Interviewer: The target is adenylate kinase from Pseudomonas.

Target sequence: MTIFVAGIHGVGKTYLCEAFSGRTAIPHRSASALIKSQRERVDWGKDKLVSGIDENQQALATAVGRCLLENADLLLDGHFVLKDVNGSFVRLAPKVFTSLTITAVVLIENTPSVIASRLSERDGTAAAGNISEFLLAEREHSKLVSDILTCPLITLHAPSKAEFHDAVLPLFQRRT

Starting minibinder: NEELEEYMEEFIITAQQIKFIEEKLEKRLKKGENEKAIKELLETLKDRFKRLGELYEAIIEALNQ

Designer: All structures are computer models, and the effects on binding are predicted from them, not measured.

Interviewer: What does p.Glu9Tyr/p.Thr44Leu do to the binder?

Designer: Predicted affinity decreases sharply. Originally, Glu9 forms a salt bridge with target Arg66, and Thr44 hydrogen-bonds to target Thr98. Neither replacement can reproduce its predecessor's bond, but this design cannot be placed reliably, so the cause is uncertain.

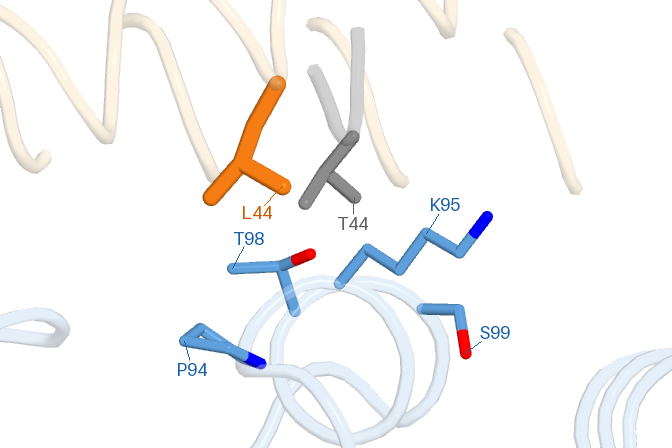
Position 44 in p.Thr44Leu, with the old side chain gray, the new one orange, and target residues including Thr98 and Ser99 blue. Each close-up shows one of several predicted models, with close polar atoms joined by dashes; the text follows the consensus of the predictions, so the two can differ.

Interviewer: And p.Glu10Gln/p.Arg51His?

Designer: Predicted affinity is essentially unchanged. Gln10 still touches target Thr62 but loses the hydrogen bond, while His51 trades a salt bridge with target Asp47 for contact with Gln58. New bonds elsewhere may compensate.

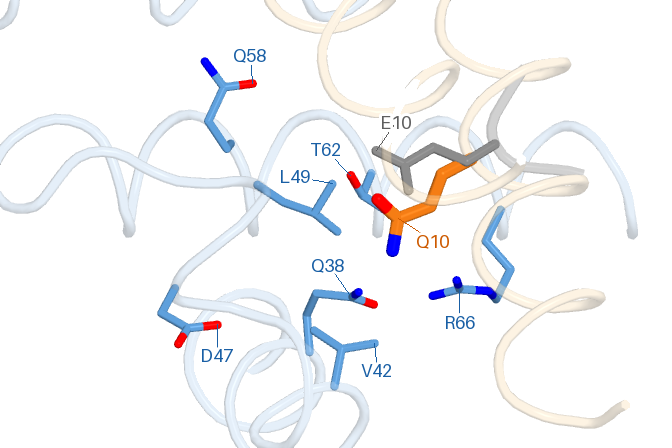
Mutation p.Glu10Gln, with target Gln58, Thr62 and Arg66.

Interviewer: What about p.Glu6Tyr/p.Lys27Glu?

Designer: The modelled interface holds about level, so the starting design remains the incumbent. Tyr6 gives up a salt bridge to target Arg41, instead hydrogen-bonding to target Gln38 and leaning on Arg66, perhaps an even exchange. Glu27 only grazes target Thr150, where lysine rested.

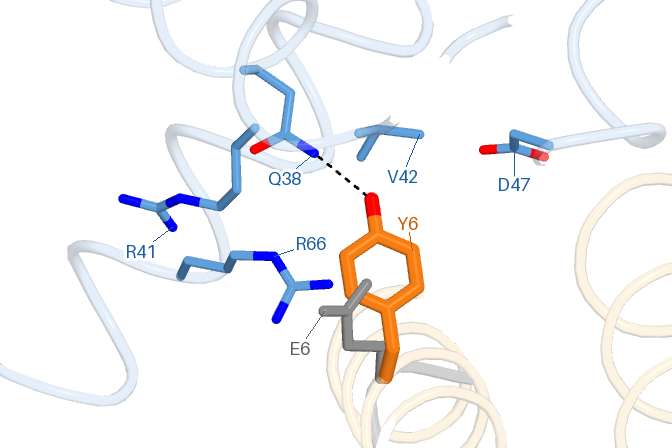
Mutation p.Glu6Tyr, with target Gln38, Arg41 and Arg66.

Interviewer: How does p.Glu10Arg/p.Thr44Ser fare?

Designer: Predicted affinity increases, making this the incumbent. Ser44 keeps the hydrogen bond to target Thr98 while shedding threonine's packing, and binder Gln17 and Ile21 settle against target Ser99 and Thr98, respectively. The smaller side chain may allow a closer fit. Arg10 loses the hydrogen bond to target Thr62 and approaches the target's positive Arg41 and Arg66, which hardly explains a gain. Neither mutation can be credited alone.

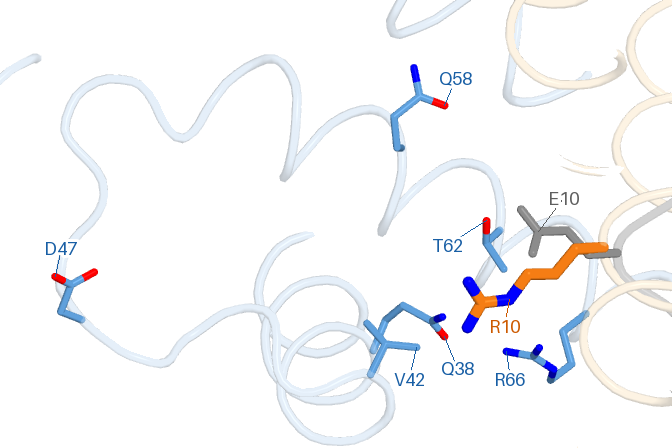
Mutation p.Glu10Arg, with target Asp47, Thr62 and Arg66.

Interviewer: What follows from p.Arg28Gln/p.Arg51Tyr?

Designer: The modelled interface improves, and both mutations are kept. Gln28 forfeits the salt bridge to target Asp147, but hydrogen-bonds to the target backbone at Ile148 as well as Asp147. Where Arg51 hardly reached target Gln58, Tyr51 lies against both it and Leu49. The extra backbone bond, the ring's packing, or both could be responsible.

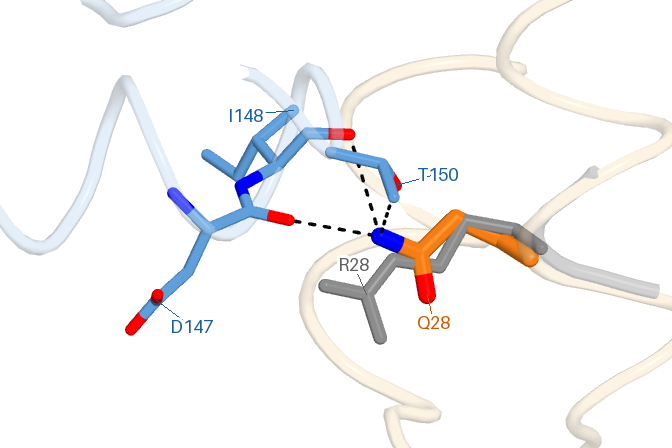
Mutation p.Arg28Gln, with target Asp147, Ile148 and Thr150.

Interviewer: And p.Arg10Gln/p.Gln28Arg?

Designer: That is expected to be a weaker binder. In the incumbent, Arg10 now pairs with target Asp47; neutral Gln10 loses that salt bridge, though it touches target Trp44 and Thr62. Arg28 recovers its bridge to target Asp147 but drops the backbone bonds, apparently too little to offset the combined losses.

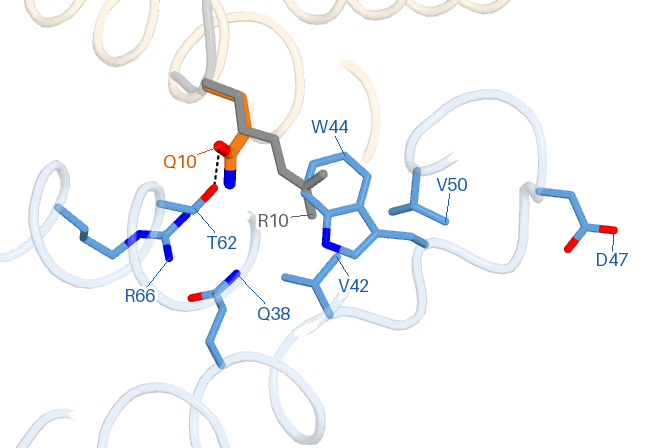
Mutation p.Arg10Gln, with target Trp44, Asp47 and Thr62.

Interviewer: What happens with p.Ile13Phe/p.Ser44Gln?

Designer: The modelled interface deteriorates greatly, and no dependable binding arrangement emerges. Ile13 had nestled against target Gly65, Arg66 and Leu69, while Ser44 bonded to target Thr98. Both replacements are larger, so crowding is plausible but unconfirmed.

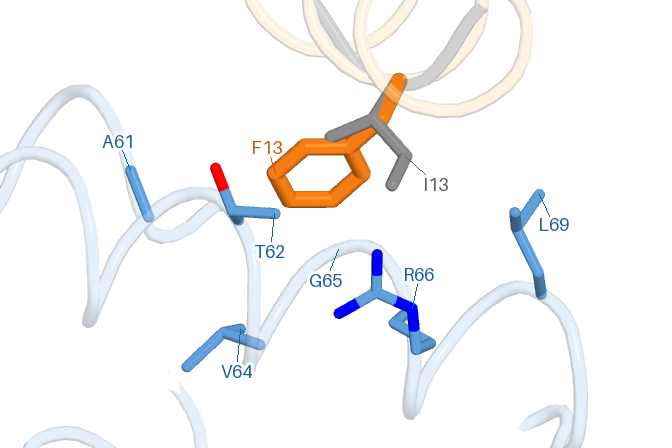
Mutation p.Ile13Phe laid onto the incumbent's pose, with target Gly65, Arg66 and Leu69.

Interviewer: How about p.Tyr7Lys/p.Ile13Glu?

Designer: Predicted affinity decreases. Tyr7 rested on target Leu49, whereas Lys7 finds no lasting partner. Glu13 hydrogen-bonds to the backbone of target Arg66 but brings charge against Gly65 and Leu69, a patch probably better suited to hydrocarbon. Binder Glu9 also loses its salt bridge.

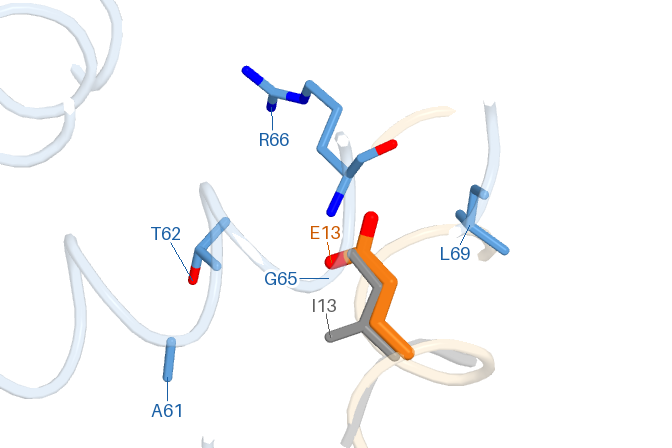
Mutation p.Ile13Glu, with target Gly65, Arg66 and Leu69.

Interviewer: And p.Gln17Val/p.Phe20Leu?

Designer: This is expected to be a much weaker binder. Valine cannot make Gln17's hydrogen bonds to the backbone of target Ala61 and Ser99, and scarcely reaches them. Leu20 retains contact with target Thr101 but not Ile102, which the phenyl ring also covered. Either loss could matter.

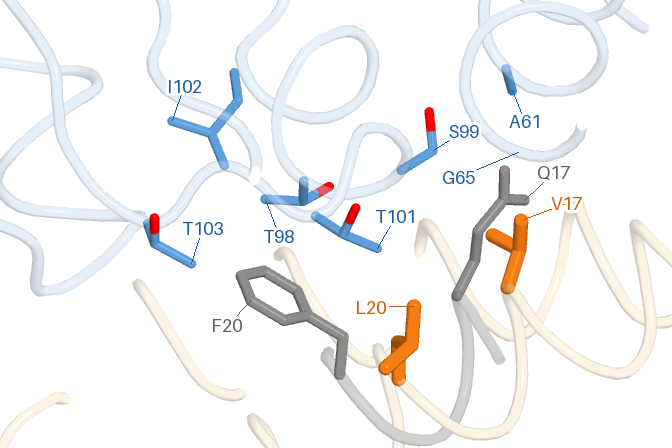
Mutations p.Gln17Val/p.Phe20Leu, with target Ala61, Ser99, Thr101 and Ile102.

Interviewer: What does p.Glu6His/p.Ala37Val give?

Designer: A large decrease in predicted affinity. His6 exchanges a salt bridge with target Arg66 for a hydrogen bond to target Asp43, while Val37 touches target Ile148 as alanine did. Binder Tyr7, Arg10 and Phe20 each lose packing, suggesting a shift along the first helix.

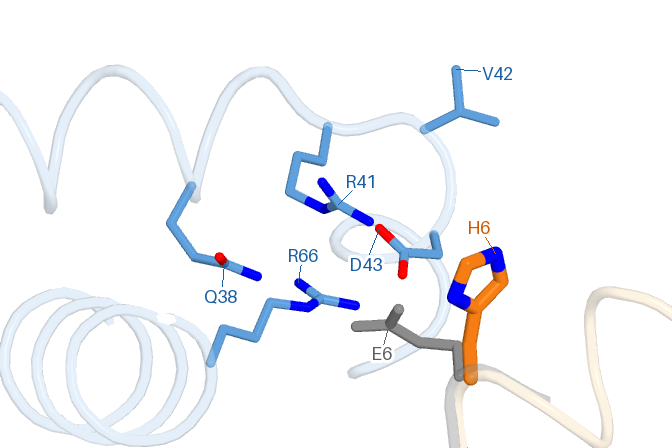
Mutation p.Glu6His, with target Asp43 and Arg66.

Interviewer: And p.Tyr7Leu/p.Gln17Tyr?

Designer: The modelled interface deteriorates severely, leaving the binder's placement unresolved. Tyrosine may not fit where Gln17 bonded to the target backbone, and Leu7 may not replace the ring on target Leu49, but there are no trustworthy new contacts to check.

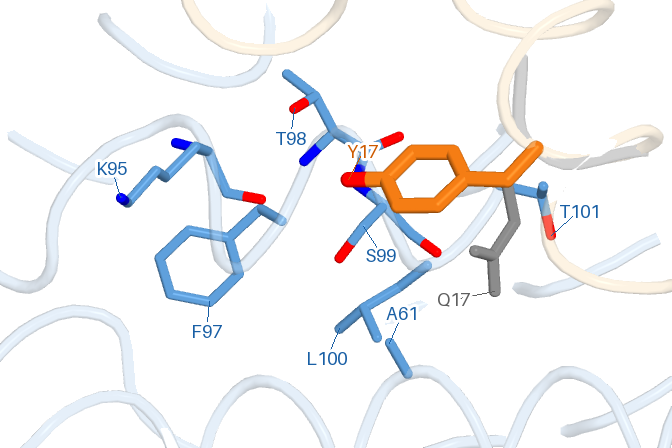
Mutation p.Gln17Tyr laid onto the incumbent's pose, with target Ala61 and Ser99.

Interviewer: What comes of p.Arg48Met/p.Tyr51Val?

Designer: Predicted affinity stays about the same, and the incumbent stands. Met48 touches target Ser99 instead of hydrogen-bonding to Gln58. Val51 meets target Val50, where tyrosine met Leu49 and Gln58. This region seems to accept alternative packing.

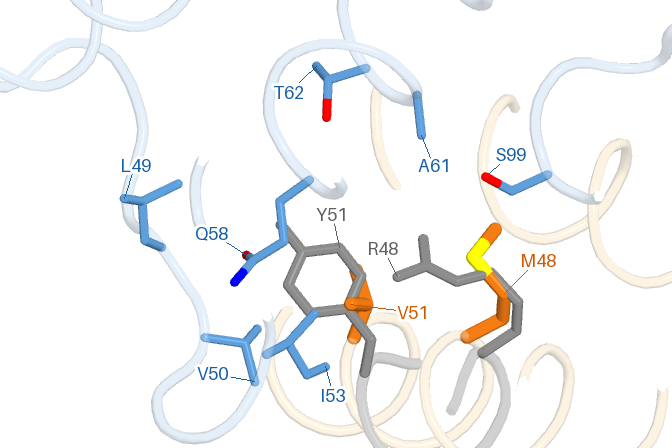
Mutations p.Arg48Met/p.Tyr51Val, with target Leu49, Val50, Gln58 and Ser99.

Interviewer: How does p.Lys31Arg/p.Glu40Val compare?

Designer: It is expected to be a stronger binder and becomes the incumbent. Arg31 rests against target Thr150, which lysine only brushed. Val40 contacts target Pro94 and Ile148 as glutamate did, plausibly sparing that nonpolar patch a charge. Binder Glu3 and Glu6 also gain salt bridges to target Lys46, so the gain has several possible sources.

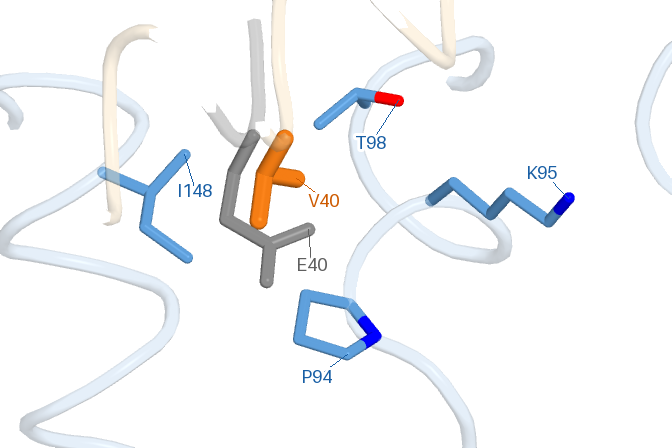
Mutation p.Glu40Val, with target Pro94 and Ile148.

Interviewer: What about p.Phe20Tyr/p.Ile21Arg?

Designer: Predicted affinity decreases steeply despite added hydrogen bonds. Tyr20 keeps the ring's contacts and bonds to the backbone of target Ile102. Arg21 bonds to target Thr98 and Ser99, where isoleucine simply touched Thr98. These contacts don't explain the result, though stripping water from polar groups may cost more than the bonds repay.

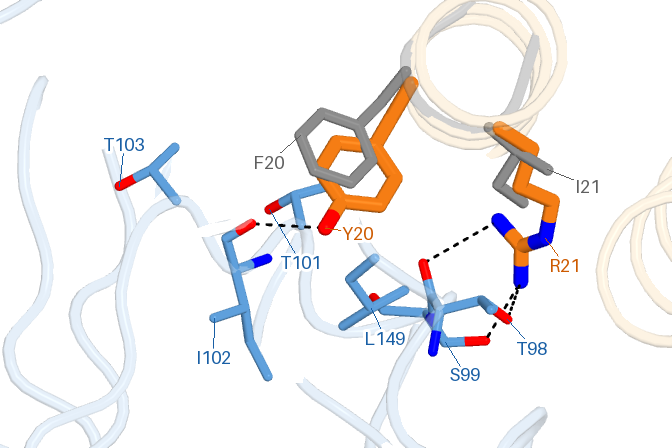
Mutations p.Phe20Tyr/p.Ile21Arg, with target Thr98, Ser99 and Ile102.

Interviewer: And p.Ala37Phe/p.Lys50Ala?

Designer: The modelled interface deteriorates markedly. Phe37 spreads beyond target Ile148 onto Leu149 and Thr150, while Ala50 loses lysine's contact with target Val50 and its backbone bond to Ser51. The salt bridges to target Lys46 vanish too. Bulk at 37 might displace the binder, or shortening 50 might remove a useful anchor.

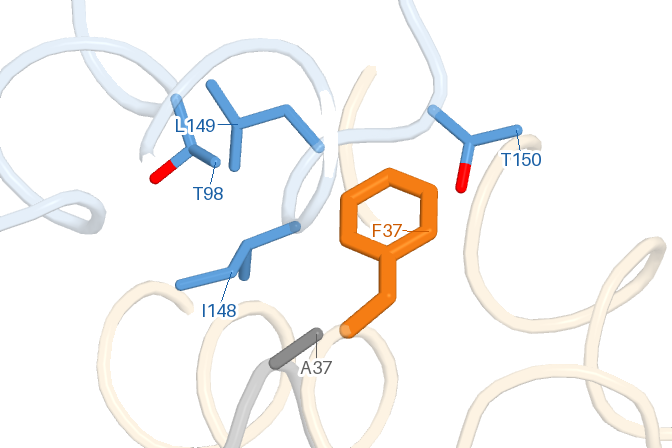
Mutation p.Ala37Phe, with target Ile148, Leu149 and Thr150.

Interviewer: What happens with p.Lys24His/p.Tyr51Met?

Designer: A far weaker binder is expected. His24 preserves lysine's packing and backbone bond with target Leu149. Met51 still touches target Leu49 and Gln58 and adds Ile53, but loses Asp47, Val50 and the bond Tyr51 now makes to the backbone of target Lys46. Since valine was tolerated at 51 in an earlier design, losing tyrosine may not be the whole explanation.

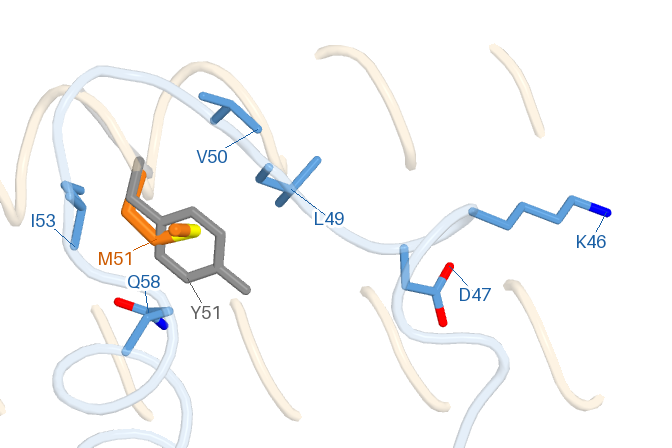
Mutation p.Tyr51Met, with target Lys46, Leu49, Ile53 and Gln58.

Interviewer: Which design comes out best overall?

Designer: The one carrying p.Glu10Arg/p.Arg28Gln/p.Lys31Arg/p.Glu40Val/p.Thr44Ser/p.Arg51Tyr. Its interface is confidently modelled, and its predicted affinity increases greatly over the start.

Final sequence: NEELEEYMERFIITAQQIKFIEEKLEKQLKRGENEKAIKVLLESLKDRFKYLGELYEAIIEALNQ

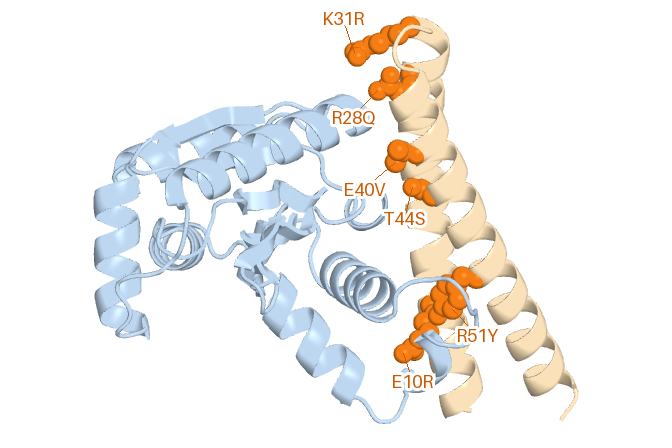
The whole final complex, with the target pale blue, the binder pale orange, and side chains that differ from the start as orange spheres.

Interviewer: So what does this target want from a binder?

Designer: On the binder's first helix, the predictions favor nonpolar Ile13 against target Gly65 and Leu69, Phe20 over target Thr101 and Ile102, and Ile21 on target Thr98. Around them, binder Gln17, Lys24 and Gln28 supply hydrogen bonds to the target backbone. Binder Glu3, Glu6 and Glu9 pair with the target's Lys46 or Arg66, and Arg10 with target Asp43 and Asp47.

On the second helix, they favor compact, nonpolar Ala37 and Val40 beside target Ile148, a small hydroxyl side chain at 44 for target Thr98, and Lys50 and Tyr51 along the target loop around Val50, with some latitude at 51.

Because mutations came in pairs, single-position rules remain inferences. Still, the predictions disfavor added bulk at binder positions 13, 37 and 44, charge at 13 or 21, and replacing Gln17 or Phe20, even when a replacement offers an extra hydrogen bond.